# Computed Redesign of a Three-Helix Minibinder against PagL

The binder covered a largely greasy face of its target, the lipid A 3-O-deacylase PagL from Chryseobacterium: exposed strand residues rich in aliphatic and aromatic side chains, bordered by a more polar loop and a helix. PagL enzymes remove an acyl chain from lipid A in the bacterial outer membrane. All structures and outcomes here were computed; the changes in binding are predictions, not measurements.

Target sequence: MKSLFPILFLLLSGSMLSQIKNDSVFPDRGNMKTSIYSAFLVGYNFSGDAKDNSERWKSGQMHTIELLYAKVFKYGGPHGGSKVYYIGSDLSLSNKYDFFVAPKIGINVGAGLIFGAEIQLQTNFEQFVPRIMPYLGLGGWGGKFYIGYNFRMAKAENLPVNTGHIGLTWAIIKGKDKNKN

Starting binder sequence: DDDDDDDVLKLFKRVTSSFIEAFEDAKKAGLSGREATIAGLSSIADLLNKYADDDDDDSDDIRAFASFLRLIASA

Structure prediction before any mutation:
């Protein structure tokens, strides 16, 4: 389906990248300030290589959204950076396979170029597939456009399980820390 | 409410609860997993739009994500 989803994601990610750039251009002369705030992150994920039962599901395409609560540690200075810890879940979107969720926790670091990893528990409430996904991408301060690689820790033949992962994540709400602004 | 100064956590909990409640209500009504997911996503979109209206927050990102959820739910 031709859709506004790719265009909308690009527009939203551009806004987040502009915000990141603004933070990184403010040098702090005598102190390396650290900002700590909470963020509600949302995202969209795609995979084209999900493994399935070929008679039940043929496309190999897997679509999810993600909802995350994150703590962001933003470091000042000429090169600025961030460390982001998060917890939340993926929610499946396709009508081609049974609904599943993937509760997860994760971390990433960097600005501009980011590196991270997360642990997920993919489940359709009958089967459970623990997964570890290292990833890298572009972004920081909670936002990212990234690629990941899923290492499955168990088998479950009734769940589509992907190896590759492309995702776009951004903050829709950032918390206020009046004591540290 | 253990983290009293964290409005983001409060909203995240409300969003999570809203999805679960709508999903489970739809499943109890005999709807498919897909239909229950749509109900959950629609519930989240409604909550996020109300939050954007009530909070005097001018963040367009909240409304854009709510619209995105509506688009997904209509596909």
């Amino acid at each position: 389906m031709k859709s506004l989803f790719p265009i909308l994601f690009l527009l939203l990610s551009g806004s987040m990248l502009s915000q990141i750039k603004n933070d990184s251009v403010f040098p702090d002369r005598g102190n390396m300030k650290t900002s700590i705030y909470s963020a509600f992150l949302v995202g969209y994920n795609f995979s084209g290589d999900a493994k399935d039962n070929s008679e039940r599901w043929k496309s190999g395409q897997m679509h999810t959204i993600e909802l995350l609560y994150a703590k962001v540690f933003k470091y000042g200075g000429p090169h600025g950076g961030s460390k982001v810890y998060y917890i939340g879940s993926d929610l499946s979107l396709s009508n081609k396979y049974d609904f599943f969720v993937a509760p997860k926790i994760g971390i990433n670091v960097g600005a501009g170029l980011i590196f991270g990893a997360e642990i997920q528990l993919q489940t359709n409430f009958e089967q459970f597939v623990p997964r570890i996904m290292p990833y890298l991408g572009l972004g920081g301060w909670g936002g990212k456009f990234y690629i990941g690689y899923n290492f499955r820790m168990a088998k479950a033949e009734n769940l589509p399980v992907n190896t590759g992962h492309i995702g776009l994540t951004w903050a829709i709400i950032k918390g206020k820390d009046k004591n540290k602004n | 409410d253990d983290d009293d100064d964290d409005d983001v956590l409060k909203l995240f909990k409300r969003v999570t609860s809203s999805f679960i409640e709508a999903f489970e209500d739809a499943k109890k009504a005999g709807l498919s997993g897909r239909e229950a997911t749509i109900a959950g996503l629609s519930s989240i979109a409604d909550l996020l739009n109300k939050y954007a209206d009530d909070d005097d927050d001018d963040s367009d990102d909240i409304r854009a994500f709510a619209s995105f959820l509506r688009l997904i739910a209509s596909a």

On the target, the strand surface included Phe40, Leu67, Leu68, Tyr69, Ile172 and Ile173, and the loop ran from Leu93 to Phe99. In the starting binder, Val8, Phe12 and Phe19 of helix 1 and Ile62 and Phe65 of helix 3 met the greasy surface, Asp6 hydrogen-bonded to the target's Ser38 and Tyr69, and helix 2 approached the loop. Each design below was compared with the incumbent, the best design so far.

## 1. Leu9Met, Phe12Val and Arg34Lys

In helix 1, Leu9 touched the target's Tyr69, and Phe12 filled a patch formed by Phe40, Leu67, Leu68 and Tyr69. Arg34 in helix 2 lay against Asn95. Together, the three mutations were predicted to impair binding severely, and the starting design remained the incumbent. The model gave no reliable placement, so new contacts could not be read. Replacing Phe12 with a smaller, non-aromatic residue may have contributed, but the mutations were not separated.

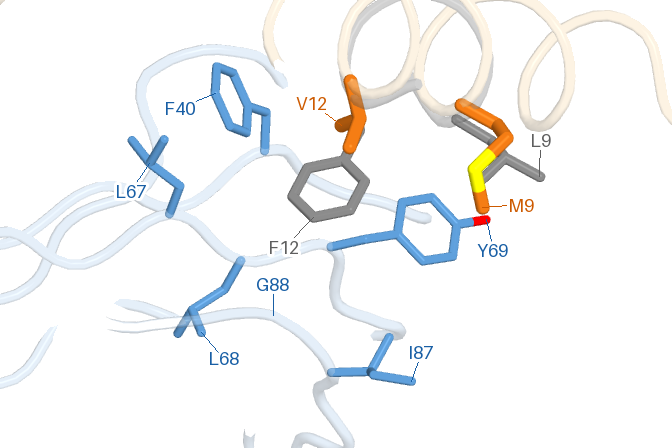
Close-up of Phe12Val and Leu9Met, with old side chains gray, new ones orange, and target residues including Phe40, Leu67, Leu68 and Tyr69 blue. In every panel, a dashed line is a polar contact in that particular model; some don't hold up in repeat predictions, and the text doesn't count them.

## 2. Phe23Tyr

Phe23, toward the end of helix 1, rested against the target's Phe99. This single mutation was expected to help, and it was carried forward. Tyr23 kept both the aromatic ring and the contact with Phe99. The added hydroxyl may suit a partly exposed position, but the listed contacts do not explain the gain.

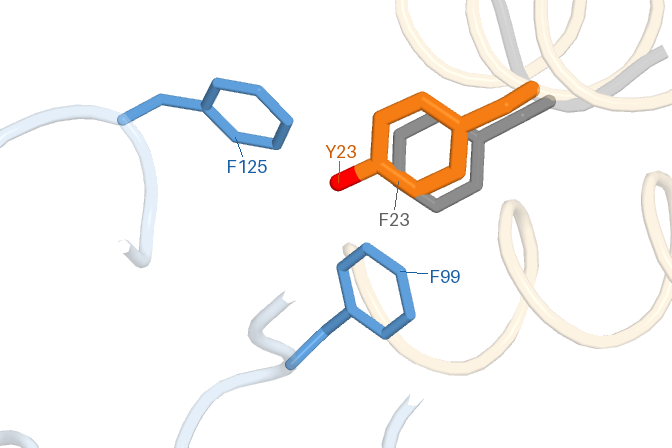
Close-up of Phe23Tyr beside the target's Phe99 and Phe125.

## 3. Thr37Arg and Ile62Val

Thr37 in helix 2 touched the target's Phe99, while Ile62 in helix 3 lay against Ile172 and Ile173. With both mutations, predicted affinity increased, and the pair entered the incumbent. The Arg37 side chain hydrogen-bonded to Asn95 and to the backbone of Leu93 and Ser94, and also lay against Leu93 and Phe99. Val62 kept its predecessor's contacts. The long, polar Arg37 probably contributed by engaging the loop, though the effects were not isolated.

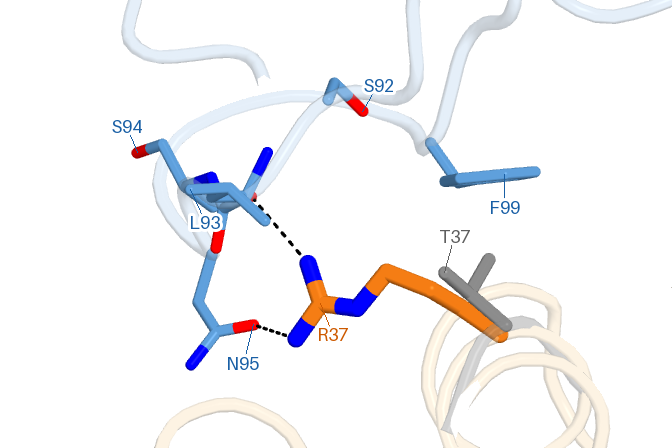
Close-up of Thr37Arg near the target's Leu93, Ser94, Asn95 and Phe99, with the old binder laid onto the new pose.

## 4. Val8Pro

Val8, early in helix 1, nestled among the target's Ser38, Ala39, Phe40 and Tyr69. Its replacement was predicted to leave binding essentially unchanged, and the incumbent stood. Pro8 retained those contacts and added Ile173, Lys174 and Gly175. Both side chains are compact and nonpolar, which may explain the tolerance; the extra contacts brought no predicted benefit.

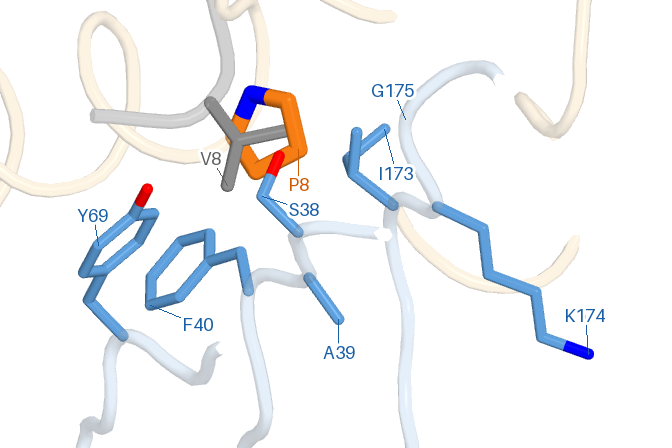
Close-up of Val8Pro among target residues including Ser38, Phe40, Tyr69 and Ile173.

## 5. Asp58Glu, Leu69Ala and Ile72Leu

All three sites were in helix 3. Asp58 grazed the target's Ile172, Ile173 and Lys174, Leu69 made slight contact with Ile65, and Ile72 rested on Ile65 and Leu93. The combination was expected to hurt, and it was set aside. Glu58 and Ala69 lost steady contact, while Leu72 kept only Leu93. Ala69's smaller side chain may have weakened the greasy contact with Ile65, but no single mutation can be blamed.

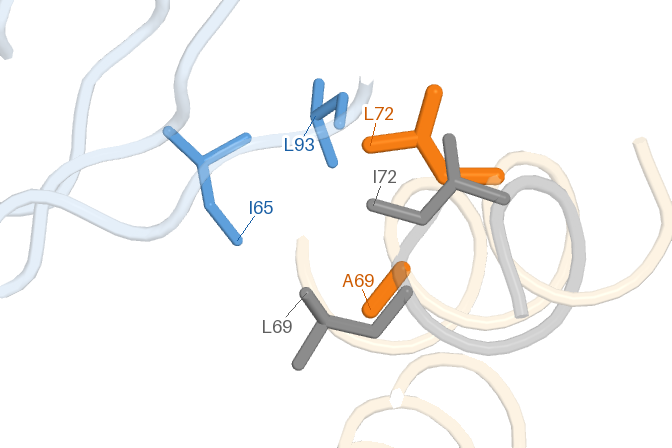
Close-up of Ile72Leu and Leu69Ala near the target's Ile65 and Leu93.

## 6. Val8Pro and Arg37Lys

This design paired Val8Pro with a change at Arg37, which hydrogen-bonded to the target loop and touched Leu93 and Phe99. Predicted binding was again nearly level, so the incumbent was retained. Pro8 made the same contacts as before. Lys37 still hydrogen-bonded to Asn95 and the backbone of Leu93 and touched Phe99, but lost the bond to Ser94. Its retained positive charge and length probably preserved much of Arg37's role.

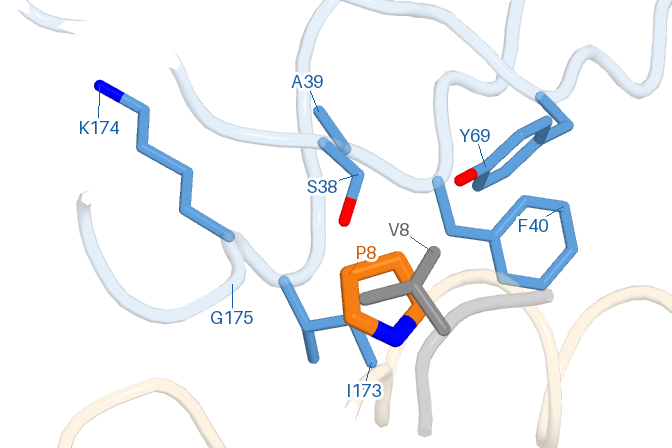
Close-up of Val8Pro with target residues including Ala39, Phe40, Tyr69 and Lys174.

## 7. Leu41Met

Leu41 in helix 2 made only fleeting contact with the target's Ile65 and Leu91. The mutation was predicted neither to strengthen nor to weaken binding appreciably, and it was not adopted. Met41 settled more fully against both residues and also reached Leu93. Leucine and methionine are both nonpolar and similar in size, so the exchange probably changed little.

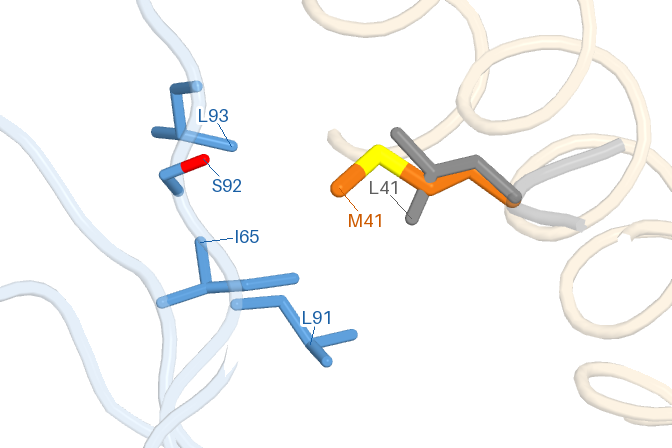
Close-up of Leu41Met near the target's Ile65, Leu91, Ser92 and Leu93.

## 8. Asp6Glu, Lys13Ile and Asp58Glu

In the loop before helix 1, Asp6 hydrogen-bonded to the target's Ser38 and Tyr69. Lys13 in helix 1 lay along Leu11, and Asp58 in helix 3 skimmed Ile172, Ile173 and Lys174. The combined mutations were predicted to destabilize the complex, and the incumbent stayed in place. Glu6 and Ile13 had no steady target contact, and Glu58 made only slight ones. Neighboring Asp5 picked up a hydrogen bond to Ser38. Glutamate's extra length may have suited position 6 poorly, though the other changes confound this reading.

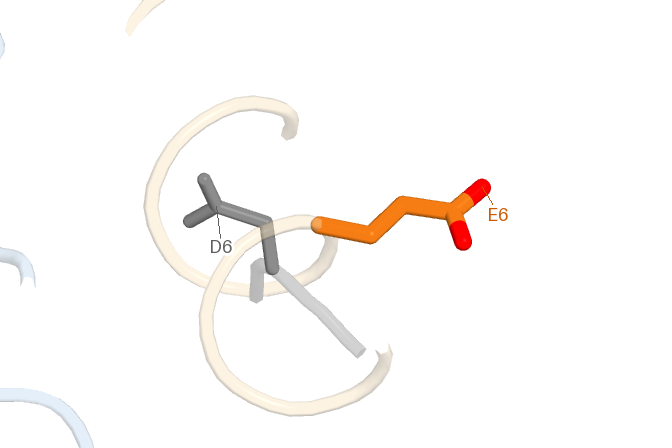
Close-up of Asp6Glu, with the old binder laid onto the new pose and no target residue close enough to be drawn.

## 9. Val8Phe, Lys13Phe and Phe19Arg

These helix 1 mutations replaced Val8 on the target's strand surface, Lys13 beside Leu11, and Phe19 against Leu91 and Phe99. Predicted affinity decreased drastically, and none was kept. The model offered no trustworthy pose from which to read new contacts. Putting a charge where Phe19 had met greasy residues may have been harmful, but its effect was not isolated.

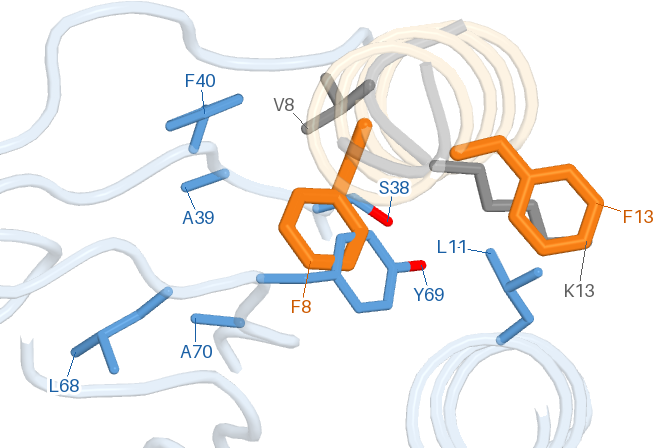
Close-up of Val8Phe and Lys13Phe near target residues including Leu11, Phe40 and Tyr69, with the variant laid onto the earlier design's pose.

## 10. Tyr23Val and Val62Ile

Tyr23 lay against the target's Phe99 and Phe125, and Val62 against Ile172 and Ile173. Changing both was expected to weaken binding, and the incumbent was unchanged. Val23 retained Phe99 but lost Phe125, whereas Ile62 kept both isoleucine contacts. Loss of the aromatic ring at position 23 is a plausible cause, although Val62Ile could also have contributed.

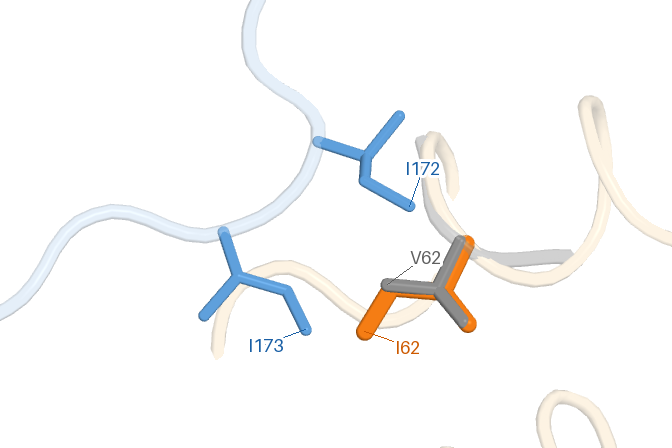
Close-up of Val62Ile beside the target's Ile172 and Ile173, with the old binder laid onto the new pose.

## 11. Asp6Glu, Tyr23Phe and Glu24Leu

Asp6 again supplied hydrogen bonds to the target's Ser38 and Tyr69. Tyr23 touched Phe99 and Phe125, and Glu24, next to it in helix 1, brushed Lys2. Together the mutations were predicted to impair binding, and they were dropped. The pose shifted: Glu6 lost steady contact, Phe23 kept only Phe99, and Leu24 just reached Phe99. Arg34 and Arg37 also lost their hydrogen bonds to Asn95. The longer Glu6 may again have fitted poorly, but the shift obscures individual effects.

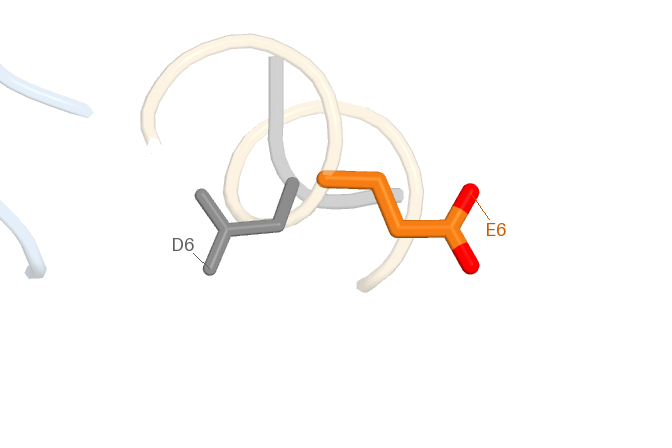
Close-up of Asp6Glu, with the old binder laid onto the new pose and no target residue near enough to appear.

## 12. Phe12Val, Arg37Tyr and Ile44Phe

Phe12 occupied the target's Phe40, Leu67, Leu68 and Tyr69 patch, Arg37 held the loop, and Ile44 in helix 2 lightly touched Leu67. This combination was predicted to weaken binding greatly, leaving the incumbent as it was. In a shifted pose, Val12 kept only Phe40 and Tyr69. Tyr37 hydrogen-bonded to the backbone of Ser92 and touched Leu91, Ser92 and Phe99, while Phe44 rested on Leu67. The smaller Val12 probably filled the patch less well, but its share of the loss is unknown.

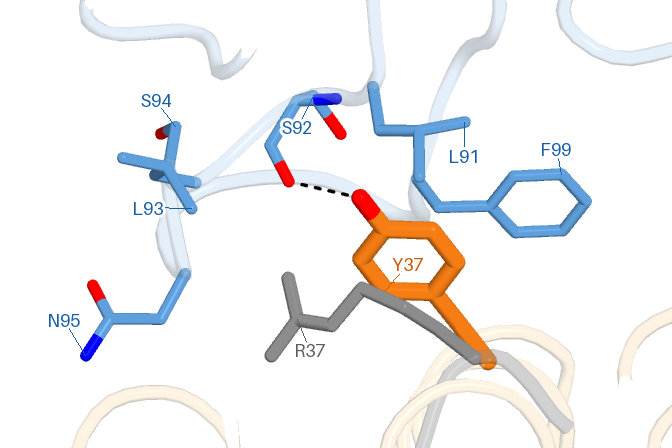
Close-up of Arg37Tyr near the target's loop residues, including Leu93, Ser94, Asn95 and Phe99.

## 13. Phe12Arg

Here Phe12, set in the same greasy patch, was changed alone. The mutation was expected to hurt, and the incumbent held. Arg12 still touched Phe40, Leu67, Leu68 and Tyr69, and its side chain hydrogen-bonded to the backbone of Leu67. However, the pose shifted and Asp6 lost its contacts with Ser38 and Tyr69. A charged side chain was probably a poor substitute for an aromatic one in this nonpolar setting.

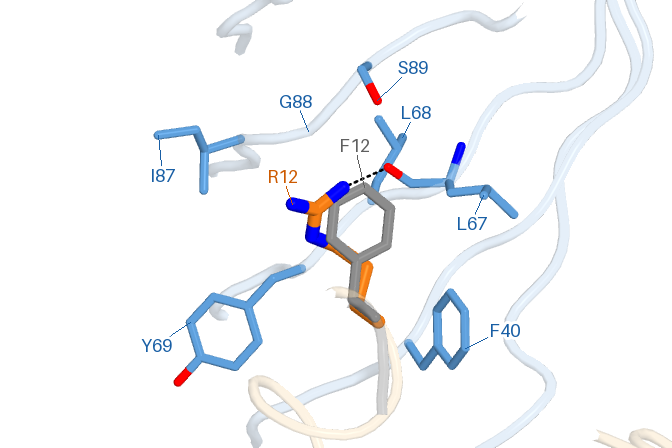
Close-up of Phe12Arg among target residues including Phe40, Leu67, Leu68 and Tyr69, with the old binder laid onto the new pose.

## 14. Asp3Gln, Phe19Ala and Ile44Tyr

Asp3 in the leading loop grazed the target's Ser18 and Gln19, Phe19 lay against Leu91 and Phe99, and Ile44 touched Leu67 slightly. The three mutations were predicted to destabilize the complex strongly, and none was carried forward. Gln3 and Ala19 lost steady contact. Tyr44 gained Phe40 and Leu67, but the pose moved and Asp6 lost its contacts. Alanine was probably too small to replace Phe19, though the grouped changes leave this unproven.

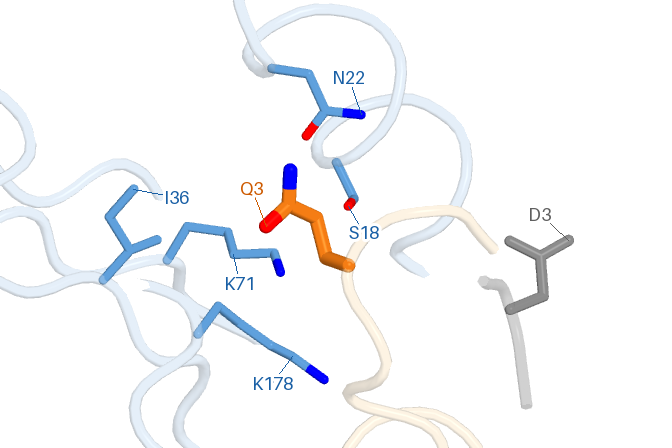
Close-up of Asp3Gln near target residues including Ser18, Asn22 and Lys71, with the old binder laid onto the new pose.

## 15. Arg34Asn, Ile72Ala and Ala75Gln

Arg34 hydrogen-bonded to the target's Asn95, Ile72 rested on Ile65 and Leu93, and Ala75, near the chain's end, had no steady contact. Jointly, the mutations were predicted to improve binding, and all three joined the incumbent. The Asn34 side chain hydrogen-bonded to the backbone of Tyr97 while still touching Asn95. Ala72 kept Leu93, and Gln75 grazed Leu93 and Asn95. Arg37 lost its hydrogen bond to Asn95. A compact polar residue at position 34 may suit this loop, but the gain belongs to the combination.

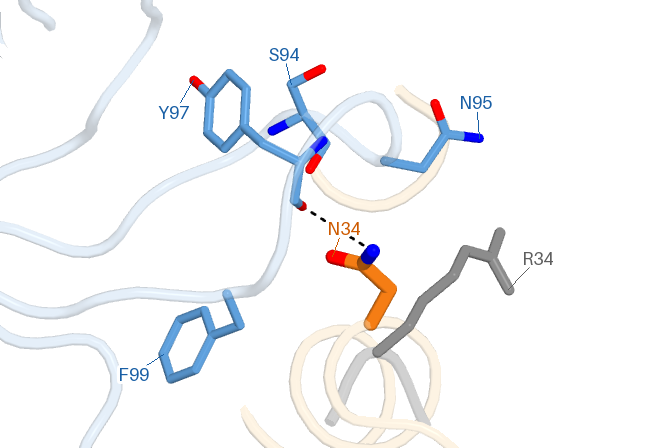
Close-up of Arg34Asn near the target's Ser94, Asn95, Tyr97 and Phe99.

## 16. Ile20Met, Asp58Gly and Asp61Gly

Ile20 in helix 1 lay against the target's Leu4 and Leu8. In helix 3, Asp58 skimmed Ile172, and Asp61 rested on it. The set was expected to make little difference, so the incumbent remained. Met20 lost steady contact and Gly58 just touched Asn22, while the backbone of Gly61 hydrogen-bonded to Ser15 and Ser18. These new polar contacts may have offset losses elsewhere.

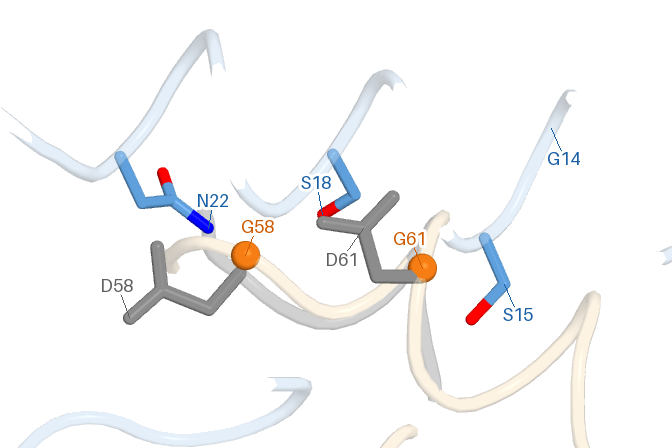
Close-up of Asp61Gly and Asp58Gly near the target's Gly14, Ser15, Ser18 and Asn22, with the old binder laid onto the new pose.

## 17. Ala64Leu and Leu71Glu

Neither Ala64 nor Leu71, both in helix 3, had steady target contact. Changing them was predicted to leave affinity about level, and neither mutation was retained. Leu64 reached the target's Leu11, and Glu71 lay against Leu4 and Ile7. The greasy contact from Leu64 may have helped, but a charged Glu71 beside nonpolar residues was unlikely to add much.

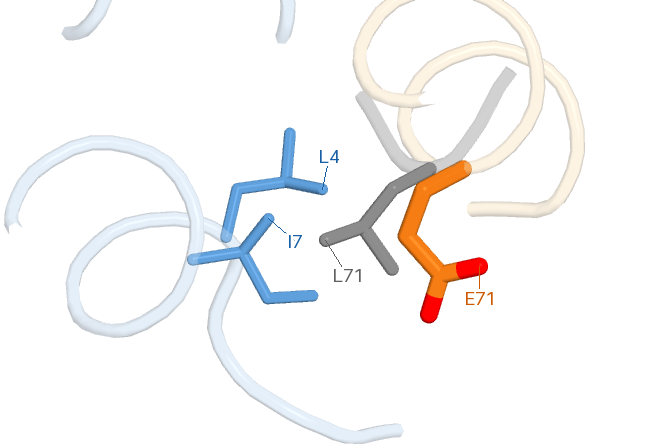
Close-up of Leu71Glu beside the target's Leu4 and Ile7, with the old binder laid onto the new pose.

## 18. Asp3Asn and Gln75His

Asp3 had no steady contact, and Gln75 only grazed the target's Leu93 and Asn95. Both mutations together were expected to have a negligible effect, and the incumbent was kept. Asn3 brushed Ser18, and His75 touched Asn95 lightly. Such slight contacts at the binder's ends probably contributed little.

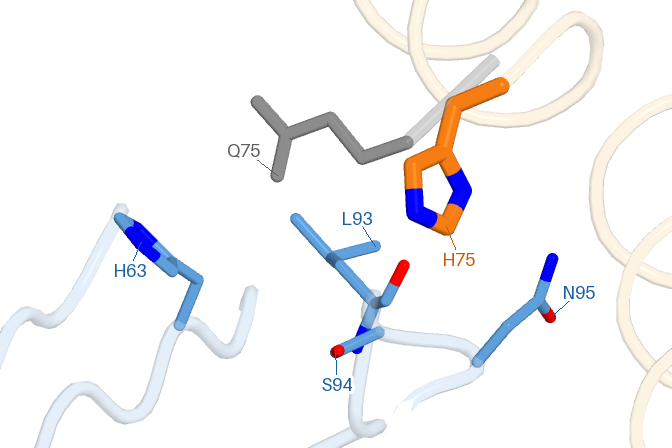
Close-up of Gln75His near the target's His63, Leu93, Ser94 and Asn95.

## Final design and lessons

The best design combined Phe23Tyr, Thr37Arg, Ile62Val, Arg34Asn, Ile72Ala and Ala75Gln. It was predicted to bind far more strongly than the starting binder.

Final binder sequence: DDDDDDDVLKLFKRVTSSFIEAYEDAKKAGLSGNEARIAGLSSIADLLNKYADDDDDDSDDVRAFASFLRLAASQ

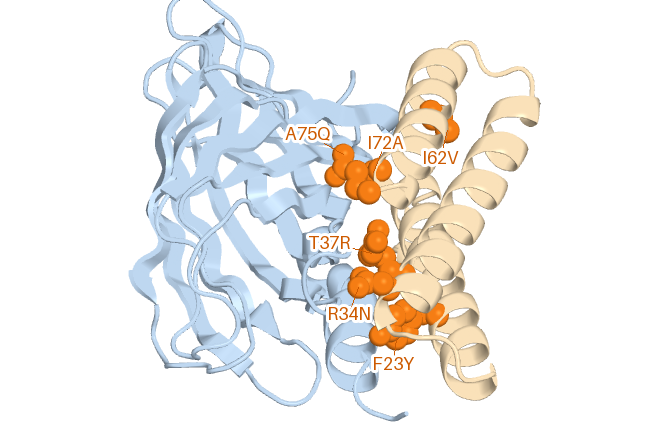
The whole final complex, with the target pale blue, the binder pale orange, and side chains that differ from the start shown as orange spheres.

The predictions favor a binder that keeps a large aromatic residue at position 12, against the target's Phe40, Leu67, Leu68 and Tyr69. Arginine there was unfavorable on its own, and valine appeared only in combinations that fared much worse. Phe19, facing Leu91 and Phe99, also seems worth keeping, although its replacements were never tested alone. At position 23, tyrosine was favored over phenylalanine in a direct comparison. Position 8 accepted either valine or proline, both compact and nonpolar.

Beside the target's Leu93 to Phe99 loop, the predictions favor polar side chains that can hydrogen-bond: arginine at position 37, with lysine apparently tolerated, and asparagine at position 34 as part of a successful combination. Asp6 is best left in place, since both combinations containing glutamate there lost its contacts with Ser38 and Tyr69 and fared worse. Valine at position 62 and alanine at 72 came with improvements, but their separate effects remain unknown.

What the predictions advise against is placing charge in the greasy patch or trimming its aromatic residues. They also caution against counting contacts alone: Pro8 and Met41 both touched more of the target without a predicted gain.